# Molecular recognition of RaiA by a helical minibinder

The target is the bacterial ribosome-associated translation inhibitor RaiA.

Target sequence: MKLDDIDRVILVKSADVELGSALPQHVRESITRVARKYFGELTAASVYFSHEGPSIRSTFNVQMGSLKMISASSLAPDCYQAFDMALDKAAKQLRRKKRELRDTRPGRPNKLTIPFENPRI

Starting binder: SEREEIKRKIRELIARLERDAKKYPDNPEAMKVIKQQLDNARDLLSQADSLSVHELKPQYIFLADIYAVRMERILAAQ

A model of the two together, with the target as the first chain:
């Protein structure tokens, strides 16, 4: 279980917001799903909740592989909406970054090619 | 101000990371984490005046907390 092993860190934190029993589970499941689908090398993430006036701000931070930290935040009337929006913003950033890295690397053929002879051994 | 206090804490984190890099030169897992957190902390400090406090504070907390947890796990595995 390398993606869920002890080296993977997902923190759910709050300054002044009561999270309840269901929200931290939703957060962990959502991050795990996105990490398996889009990130590949998630090593650490956190979600931070705070009040901002009548609204909730949720901030998602993620460290993946050798990339710089990705951060996104959203403001919404409740924690679920704020988190879901922040995660979506981060996922869009990661998809764009992943596409950019693929476009700047030497390409592979889309179809199977006969490999050049590897002489050994 | 709260921004200046967070900036001071980021500088303290950077200083801690620089000291810790001298403690574990032969531990590649520790050095990888230290280097990542140094790069991230220095980048955050460079952006600190262009971010709102609501953006800056959670990013600092992430860097500090993740460093503490990851290092504790690496060192416990020794």
């Amino acid at each position: 279980m390398k993606l869920d092993d002890i080296d993977r860190v997902i923190l759910v934190k709050s300054a002044d917001v009561e999270l309840g029993s269901a929200l931290p589970q939703h957060v962990r499941e959502s991050i795990t799903r996105v990490a398996r689908k889009y990130f590949g090398e998630l090593t650490a993430a956190s979600v931070y909740f705070s009040h901002e006036g009548p609204s909730i701000r949720s901030t998602f931070n993620v460290q993946m592989g050798s990339l710089k930290m990705i951060s996104a935040s959203s403001l919404a009337p409740d924690c679920y909406q704020a988190f879901d929006m922040a995660l979506d913003k981060a996922a869009k950033q990661l998809r764009r970054k992943k596409r950019e890295l693929r476009d700047t690397r030497p390409g592979r053929p889309n179809k199977l090619t006969i490999p050049f002879e590897n002489p050994r051994i | 101000s709260e921004r200046e206090e967070i900036k001071r804490k980021i500088r303290e984190l950077i200083a801690r990371l620089e000291r810790d890099a001298k403690k574990y030169p032969d531990n590649p897992e520790a050095m990888k984490v230290i280097k990542q957190q140094l790069d991230n902390a220095r980048d955050l400090l460079s952006q600190a005046d262009s971010l709102s406090v609501h953006e800056l504070k959670p990013q600092y907390i992430f860097l500090a907390d993740i460093y503490a947890v990851r290092m504790e796990r690496i060192l416990a595995a020794q």

All structures and binding effects described here are computed predictions, not measurements.

## Helix 2 and its partner, helix 3

The first step is Asn40→Gln/His54→Gln. The binder's Asn40 hydrogen-bonds to target Gln63, and its His54 rests against target Glu52. Where these mutations are made, predicted affinity slips. Gln40 moves to target Lys68 and Met69, bonding to the latter's backbone, while Gln54 only grazes Glu52. Either displaced contact could be responsible.

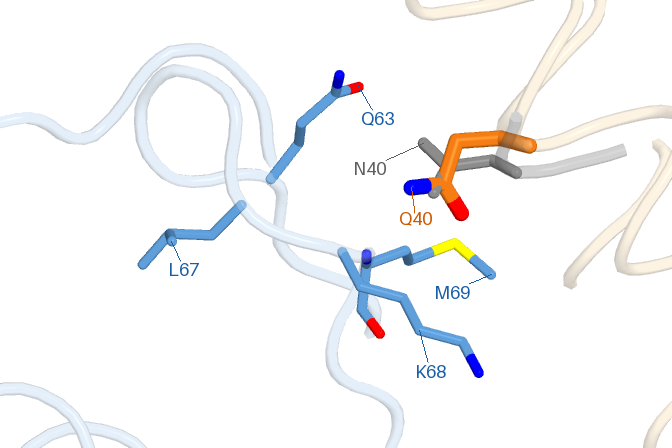
Asn40→Gln, with the old side chain gray, the new one orange, and target Gln63, Leu67, Lys68 and Met69 blue. Here and below, any dashes link polar atoms that lie close in one sampled model; some don't hold up in repeat predictions, and the text doesn't count them.

Gln36→Phe/Ile66→Glu alters a glutamine bonded to the backbone of target Gly65 and an isoleucine covering target Val9, Leu11 and Ala44. The pair is expected to weaken the complex greatly. Phe36 lies against target Gln63, Leu67 and Lys68 without that bond, and Glu66 retains only Ala44. A carboxylate probably suits this nonpolar patch poorly.

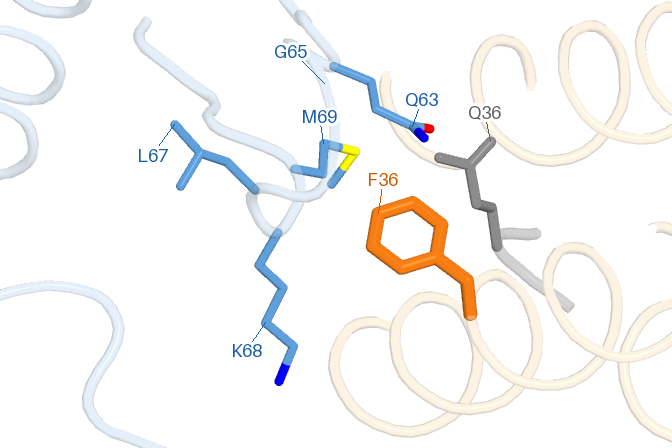
Gln36→Phe beside target Gln63, Gly65, Leu67 and Lys68.

In His54→Pro/Ile61→Leu, the outgoing histidine touches target Glu52, and the isoleucine target Lys13 and Tyr48. The computed effect is about neutral, and the parent sequence is retained. Pro54 has no lasting partner and Leu61 keeps only Tyr48, suggesting that the missing contacts are dispensable.

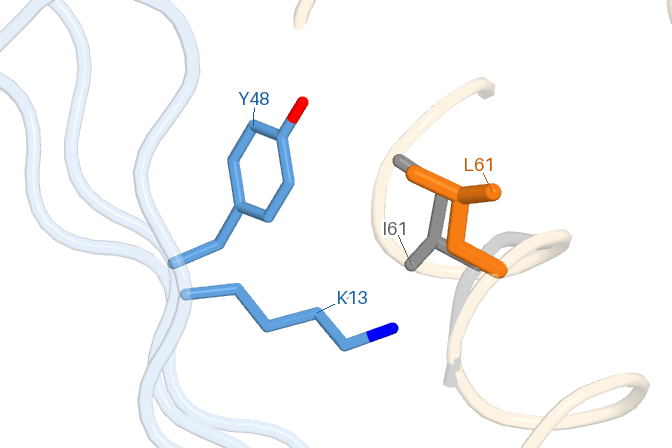
Ile61→Leu beside target Lys13 and Tyr48.

Asn40→Ile/Phe62→Ala/Asp65→Leu changes the asparagine bonded to target Gln63, a ring spanning target strands around Ser46 and Asn61, and an aspartate paired with target Lys13. Engineered into the parent sequence, these mutations sharply loosen modelled binding. Ile40 and Leu65 find packing partners, but Ala62 reaches only Asn61. Lost surface coverage and the missing salt bridge may both contribute.

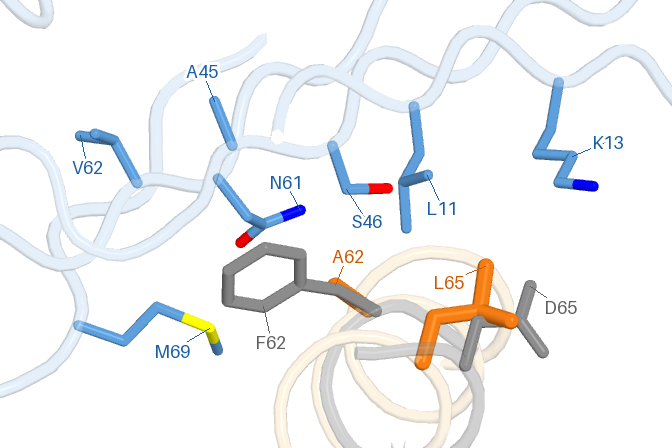
Phe62→Ala/Asp65→Leu near target Leu11, Lys13, Ser46 and Asn61.

Asp43→Tyr/Gln59→Leu replaces an aspartate that skims target Lys68 and a glutamine lying on target Met69 and Ser71. With both in place, RaiA is predicted to be engaged far worse. Tyr43 meets target Leu112 and Ile114, and Leu59 meets target Met69, Ile114 and Phe116. Contacts near RaiA's C-terminus apparently cannot compensate for the original polar groups.

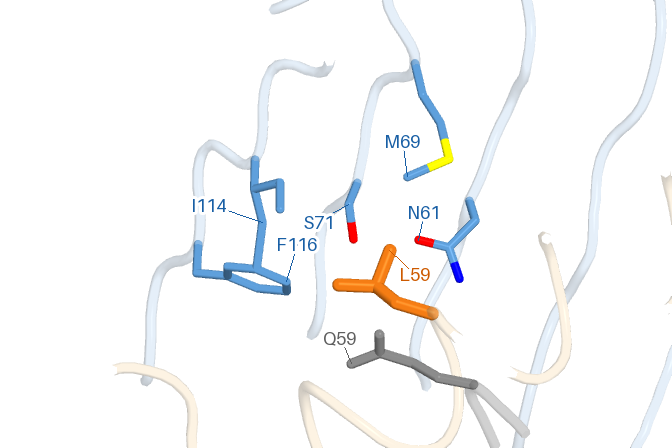
Gln59→Leu among target Met69, Ser71, Ile114 and Phe116.

## The strand surface around RaiA's Leu11 and Ser46

Gln37→His/Val69→Ile involves a glutamine marginally touching target Gln63 and a valine resting on target Val9. Where this pair is introduced, predicted affinity climbs, and the variant becomes the parent sequence. His37 makes no persistent contact, whereas Ile69 reaches target Leu11. Better nonpolar packing is the likelier cause, although neither mutation is tested alone.

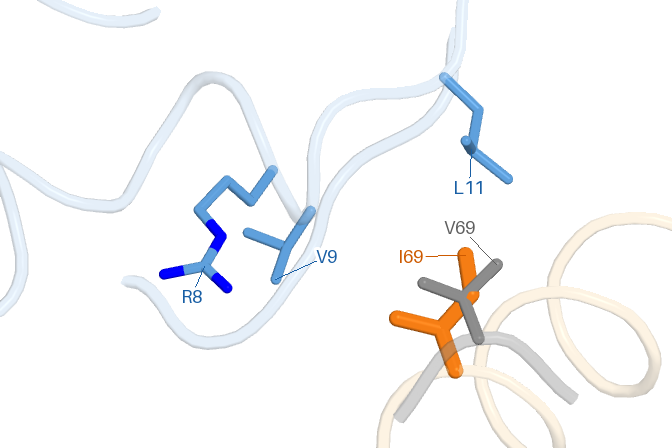
Val69→Ile beside target Arg8, Val9 and Leu11.

Gln36→Ser/Ile69→Leu changes that isoleucine on target Leu11, along with the glutamine contacting target Gln63 and Gly65. The complex is expected to be much weaker. Ser36 bonds to Gln63, which the binder's Asn40 releases, and Leu69 merely brushes target Val9. Since leucine and isoleucine are isomers, shape may matter here as well as hydrophobicity.

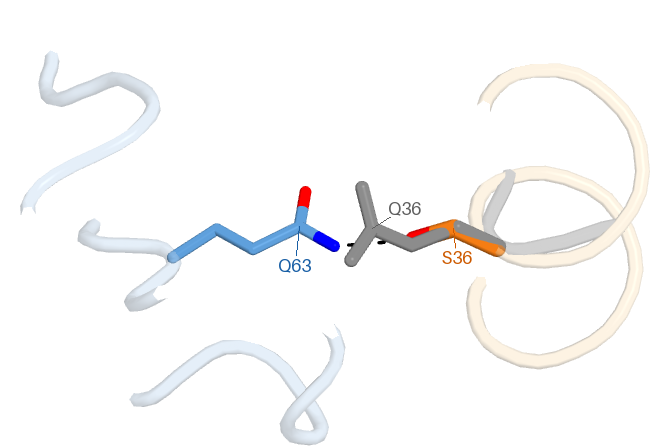
Gln36→Ser beside target Gln63, with the old binder laid onto the new pose.

Asp39→Glu/Phe62→Asn replaces an aspartate with no regular partner and the ring covering target Ala44, Ala45, Ser46, Asn61, Val62 and Met69. The computed effect on binding is favorable, and both mutations are carried forward. Glu39 remains unengaged, but Asn62 hydrogen-bonds to target Ser46 and Asn61 and to the backbone of target Ser46 and Thr59. The binder shifts, giving up helix 2 bonds to target Gln63 and Gly65. An amide both donates and accepts hydrogen bonds, so it plausibly matches this partly polar surface better than a ring.

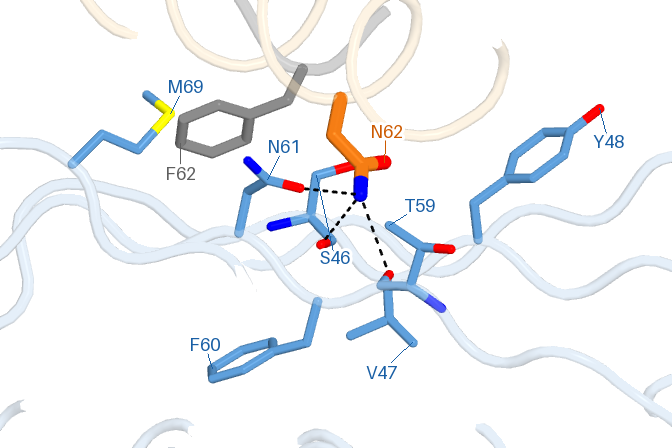
Phe62→Asn among target Ser46, Thr59 and Asn61.

## The flanks of helix 3 and the loop facing helix 2

In Glu55→Asn/Leu63→Phe/Arg73→Tyr, the original glutamate grazes target Arg57, the leucine contacts target Met69, and the arginine lies on target Val9 near the like-charged Arg8. Built into the parent sequence, the trio loosens predicted binding. Asn55 skims target Ser73, Phe63 adds target Asn61, and Tyr73 leans on Arg8. These contacts do not explain the decline, particularly as a possible repulsion disappears.

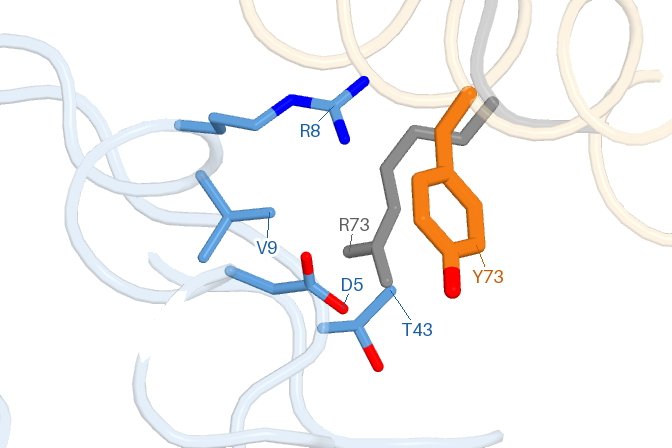
Arg73→Tyr near target Asp5, Arg8, Val9 and Thr43.

Pro58→Leu/Gln59→Ser exchanges a proline seated on target Tyr48 and Thr59 and a glutamine now bonded to target Ser71. With these in place, modelled engagement is far poorer. No reliable arrangement of the complex emerges, so a need for the compact proline ring remains conjecture.

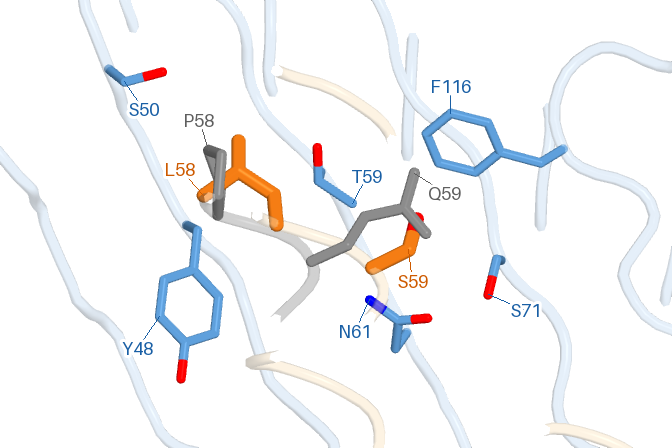
Pro58→Leu/Gln59→Ser near target Tyr48, Thr59 and Ser71.

Gln36→Met/His37→Ser alters residues in only glancing contact with RaiA, around its Gly65 loop and at its Met69 respectively. Where these mutations are made, predicted affinity is roughly preserved, and the parent sequence stays. Met36 settles against target Gln63 and Ser66, Ser37 is free, and binder Arg70 loses its bond to Gln63. Gains and losses may cancel.

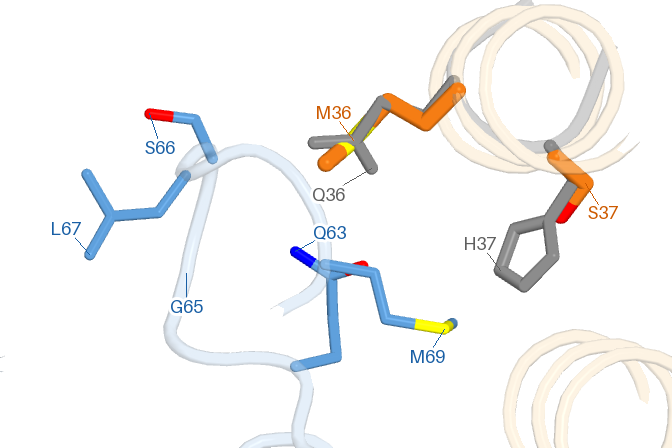
Gln36→Met/His37→Ser near target Gln63, Ser66 and Met69.

The next step, Glu39→His/Glu55→Pro, replaces one unengaged glutamate and another at the fringe of target Arg57. It is expected to weaken the complex severely. His39 just reaches target Lys68, and Pro55 brushes target Arg57, Thr59 and Ser73. Such faint contacts explain little; removing negative charge near basic residues, or straining helix 3 with proline, might be the cause.

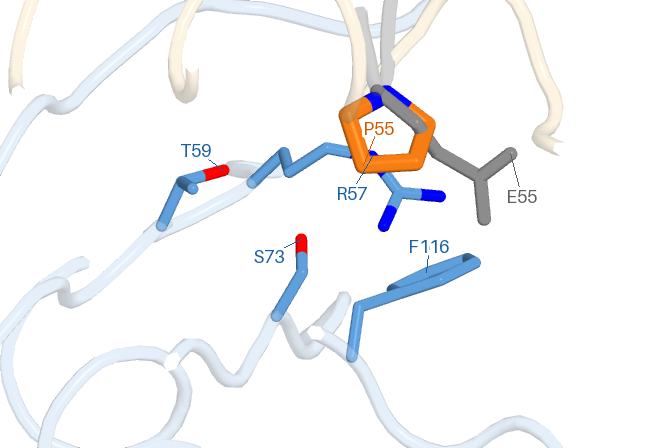
Glu55→Pro near target Arg57, Thr59 and Ser73.

Gln36→Phe/Asp43→Leu/Glu55→Met changes an aspartate now salt-bridged to target Lys68, plus the light contacts with RaiA's Gly65 loop and Arg57. The computed effect is strongly unfavorable. The binder cannot be placed with confidence, although the loss of two acids again hints that charge complementarity matters.

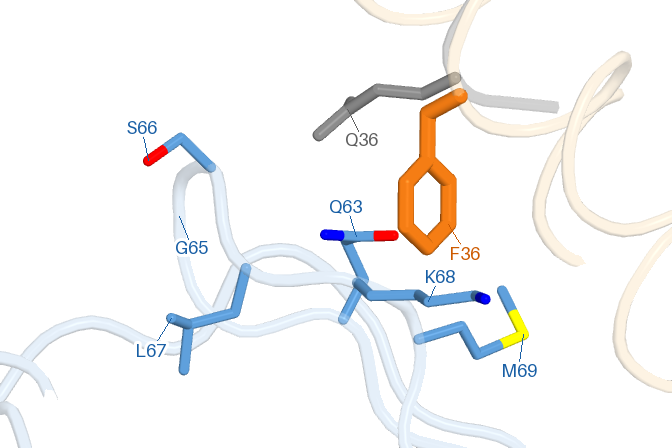
Gln36→Phe near target Gln63, Gly65 and Lys68, with the variant laid onto the earlier design's pose.

## Along RaiA's strands, from Ser73 to Ala44

Asn40→Ala/Gln59→Tyr/Ile69→Met replaces an asparagine loosely adjoining target Gln63, Lys68 and Met69, the glutamine bonded to target Ser71, and the isoleucine on target Leu11. Engineered into the parent sequence, these mutations tighten predicted binding, and all are kept. Ala40 fits against target Met69. Tyr59 extends over target Thr59, Ser71, Ala72 and Ser73, bonding to the Ser73 backbone, while the binder's Met69 spans target Val9, Leu11 and Ala44. Binder Gln36 also regains its bond to target Gly65. Fuller coverage at both ends of the helix 3 contact probably helps, though no single mutation can be credited.

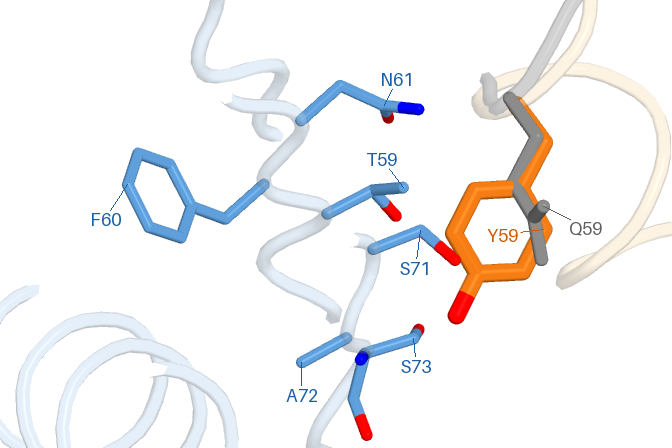
Gln59→Tyr against target Thr59, Ser71, Ala72 and Ser73.

Asp43→Leu/Arg70→Glu alters the salt-bridge partner of target Lys68 and an arginine resting on target Ala44. With this pair in place, RaiA is predicted to be held far less well. Leu43 meets target Phe116 and Glu70 stays on Ala44, but the binder moves and its Asp65 no longer packs against target Lys13. The broken Lys68 bridge is a plausible cause, as is the charge reversal.

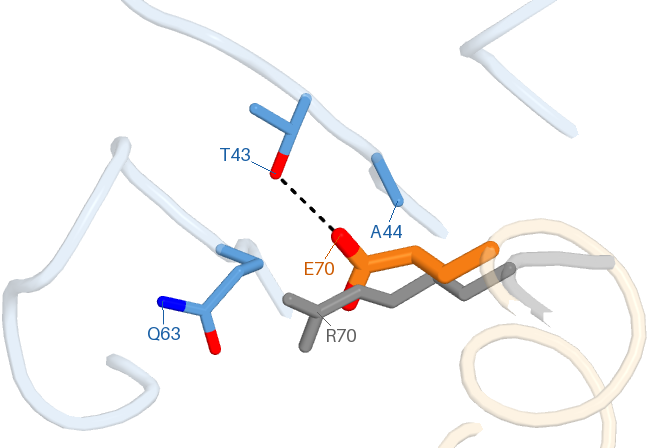
Arg70→Glu near target Thr43, Ala44 and Gln63.

His37→Gln/Tyr59→Gln/Asn62→Phe restores starting residues in place of a histidine grazing target Met69, the tyrosine bonded to target Ser73, and the asparagine bonded around target Ser46. Where these reversions are made, computed affinity falls steeply. In a shifted complex, Gln37 skims target Gln63, Gln59 returns to target Met69 and Ser71, and Phe62 recovers its broad footprint, with a backbone hydrogen bond to target Tyr48. That seems a poor exchange for the tyrosine and asparagine contacts.

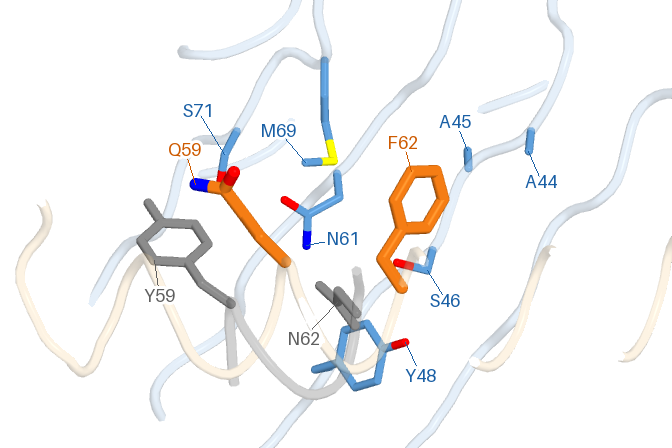
Asn62→Phe/Tyr59→Gln near target Ser46, Tyr48, Asn61 and Ser71.

His54→Gln/Tyr59→Gln/Asn62→Phe changes the same tyrosine and asparagine, together with the histidine on target Glu52. The set is expected to weaken the complex greatly. The binder shifts again: Gln54 makes only faint contacts, Gln59 bonds to target Ser71, and Phe62 packs without the asparagine's hydrogen bonds. The two shared reversions are the likely cause in both steps, but their contributions cannot be separated.

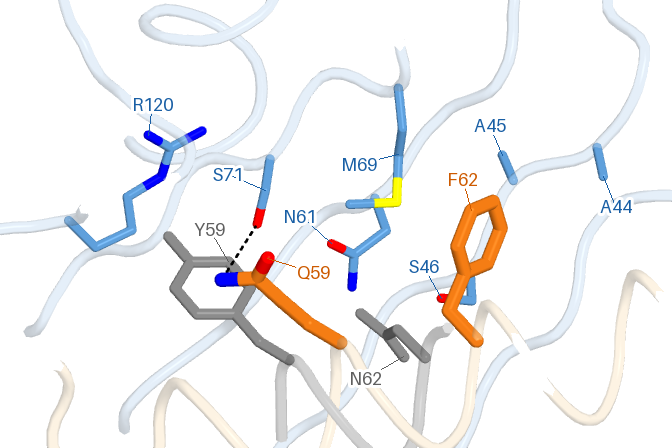
Asn62→Phe/Tyr59→Gln near target Ser46, Asn61, Met69 and Ser71.

## The interface as a whole

The best design carries Gln37→His/Asp39→Glu/Asn40→Ala/Gln59→Tyr/Phe62→Asn/Val69→Met. It is predicted to bind far better than the starting binder, through a confidently modelled interface.

Final binder: SEREEIKRKIRELIARLERDAKKYPDNPEAMKVIKQHLEAARDLLSQADSLSVHELKPYYINLADIYAMRMERILAAQ

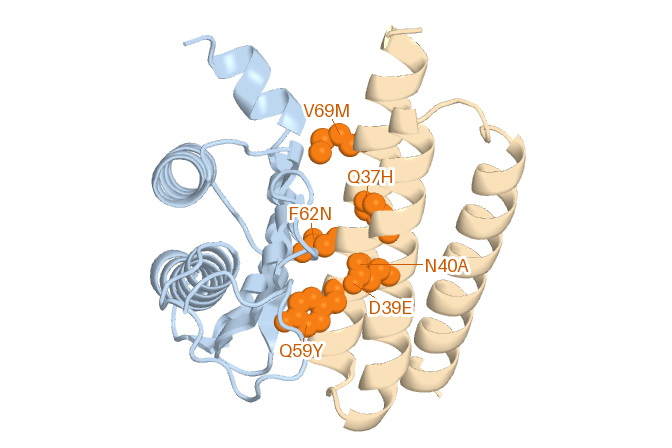
The final complex, with RaiA pale blue, the binder pale orange, and side chains that differ from the start as orange spheres.

The predictions favor a helix 3 that follows the changing chemistry of RaiA's strands. Binder position 62 suits a small amide that bonds with target Ser46, Thr59 and Asn61, and position 59 a tyrosine that both packs and reaches the backbone of target Ser73. Position 69 suits methionine or isoleucine, hydrophobic residues that reach target Leu11. The binder's Pro58 and nonpolar Ile66 appear worth keeping, as does a small Ala40 on helix 2 against target Met69. Around these, the binder's acidic Asp43, Glu55 and Asp65 pair with target Lys68, Arg57 and Lys13 respectively.

Because mutations come in groups, the cautions are inferences. The predictions disfavor trading those acids for nonpolar residues, placing glutamate at binder position 66 or 70, and putting phenylalanine at 36. They also discourage hydrophobic bulk where a polar side chain can satisfy RaiA's hydrogen-bonding groups.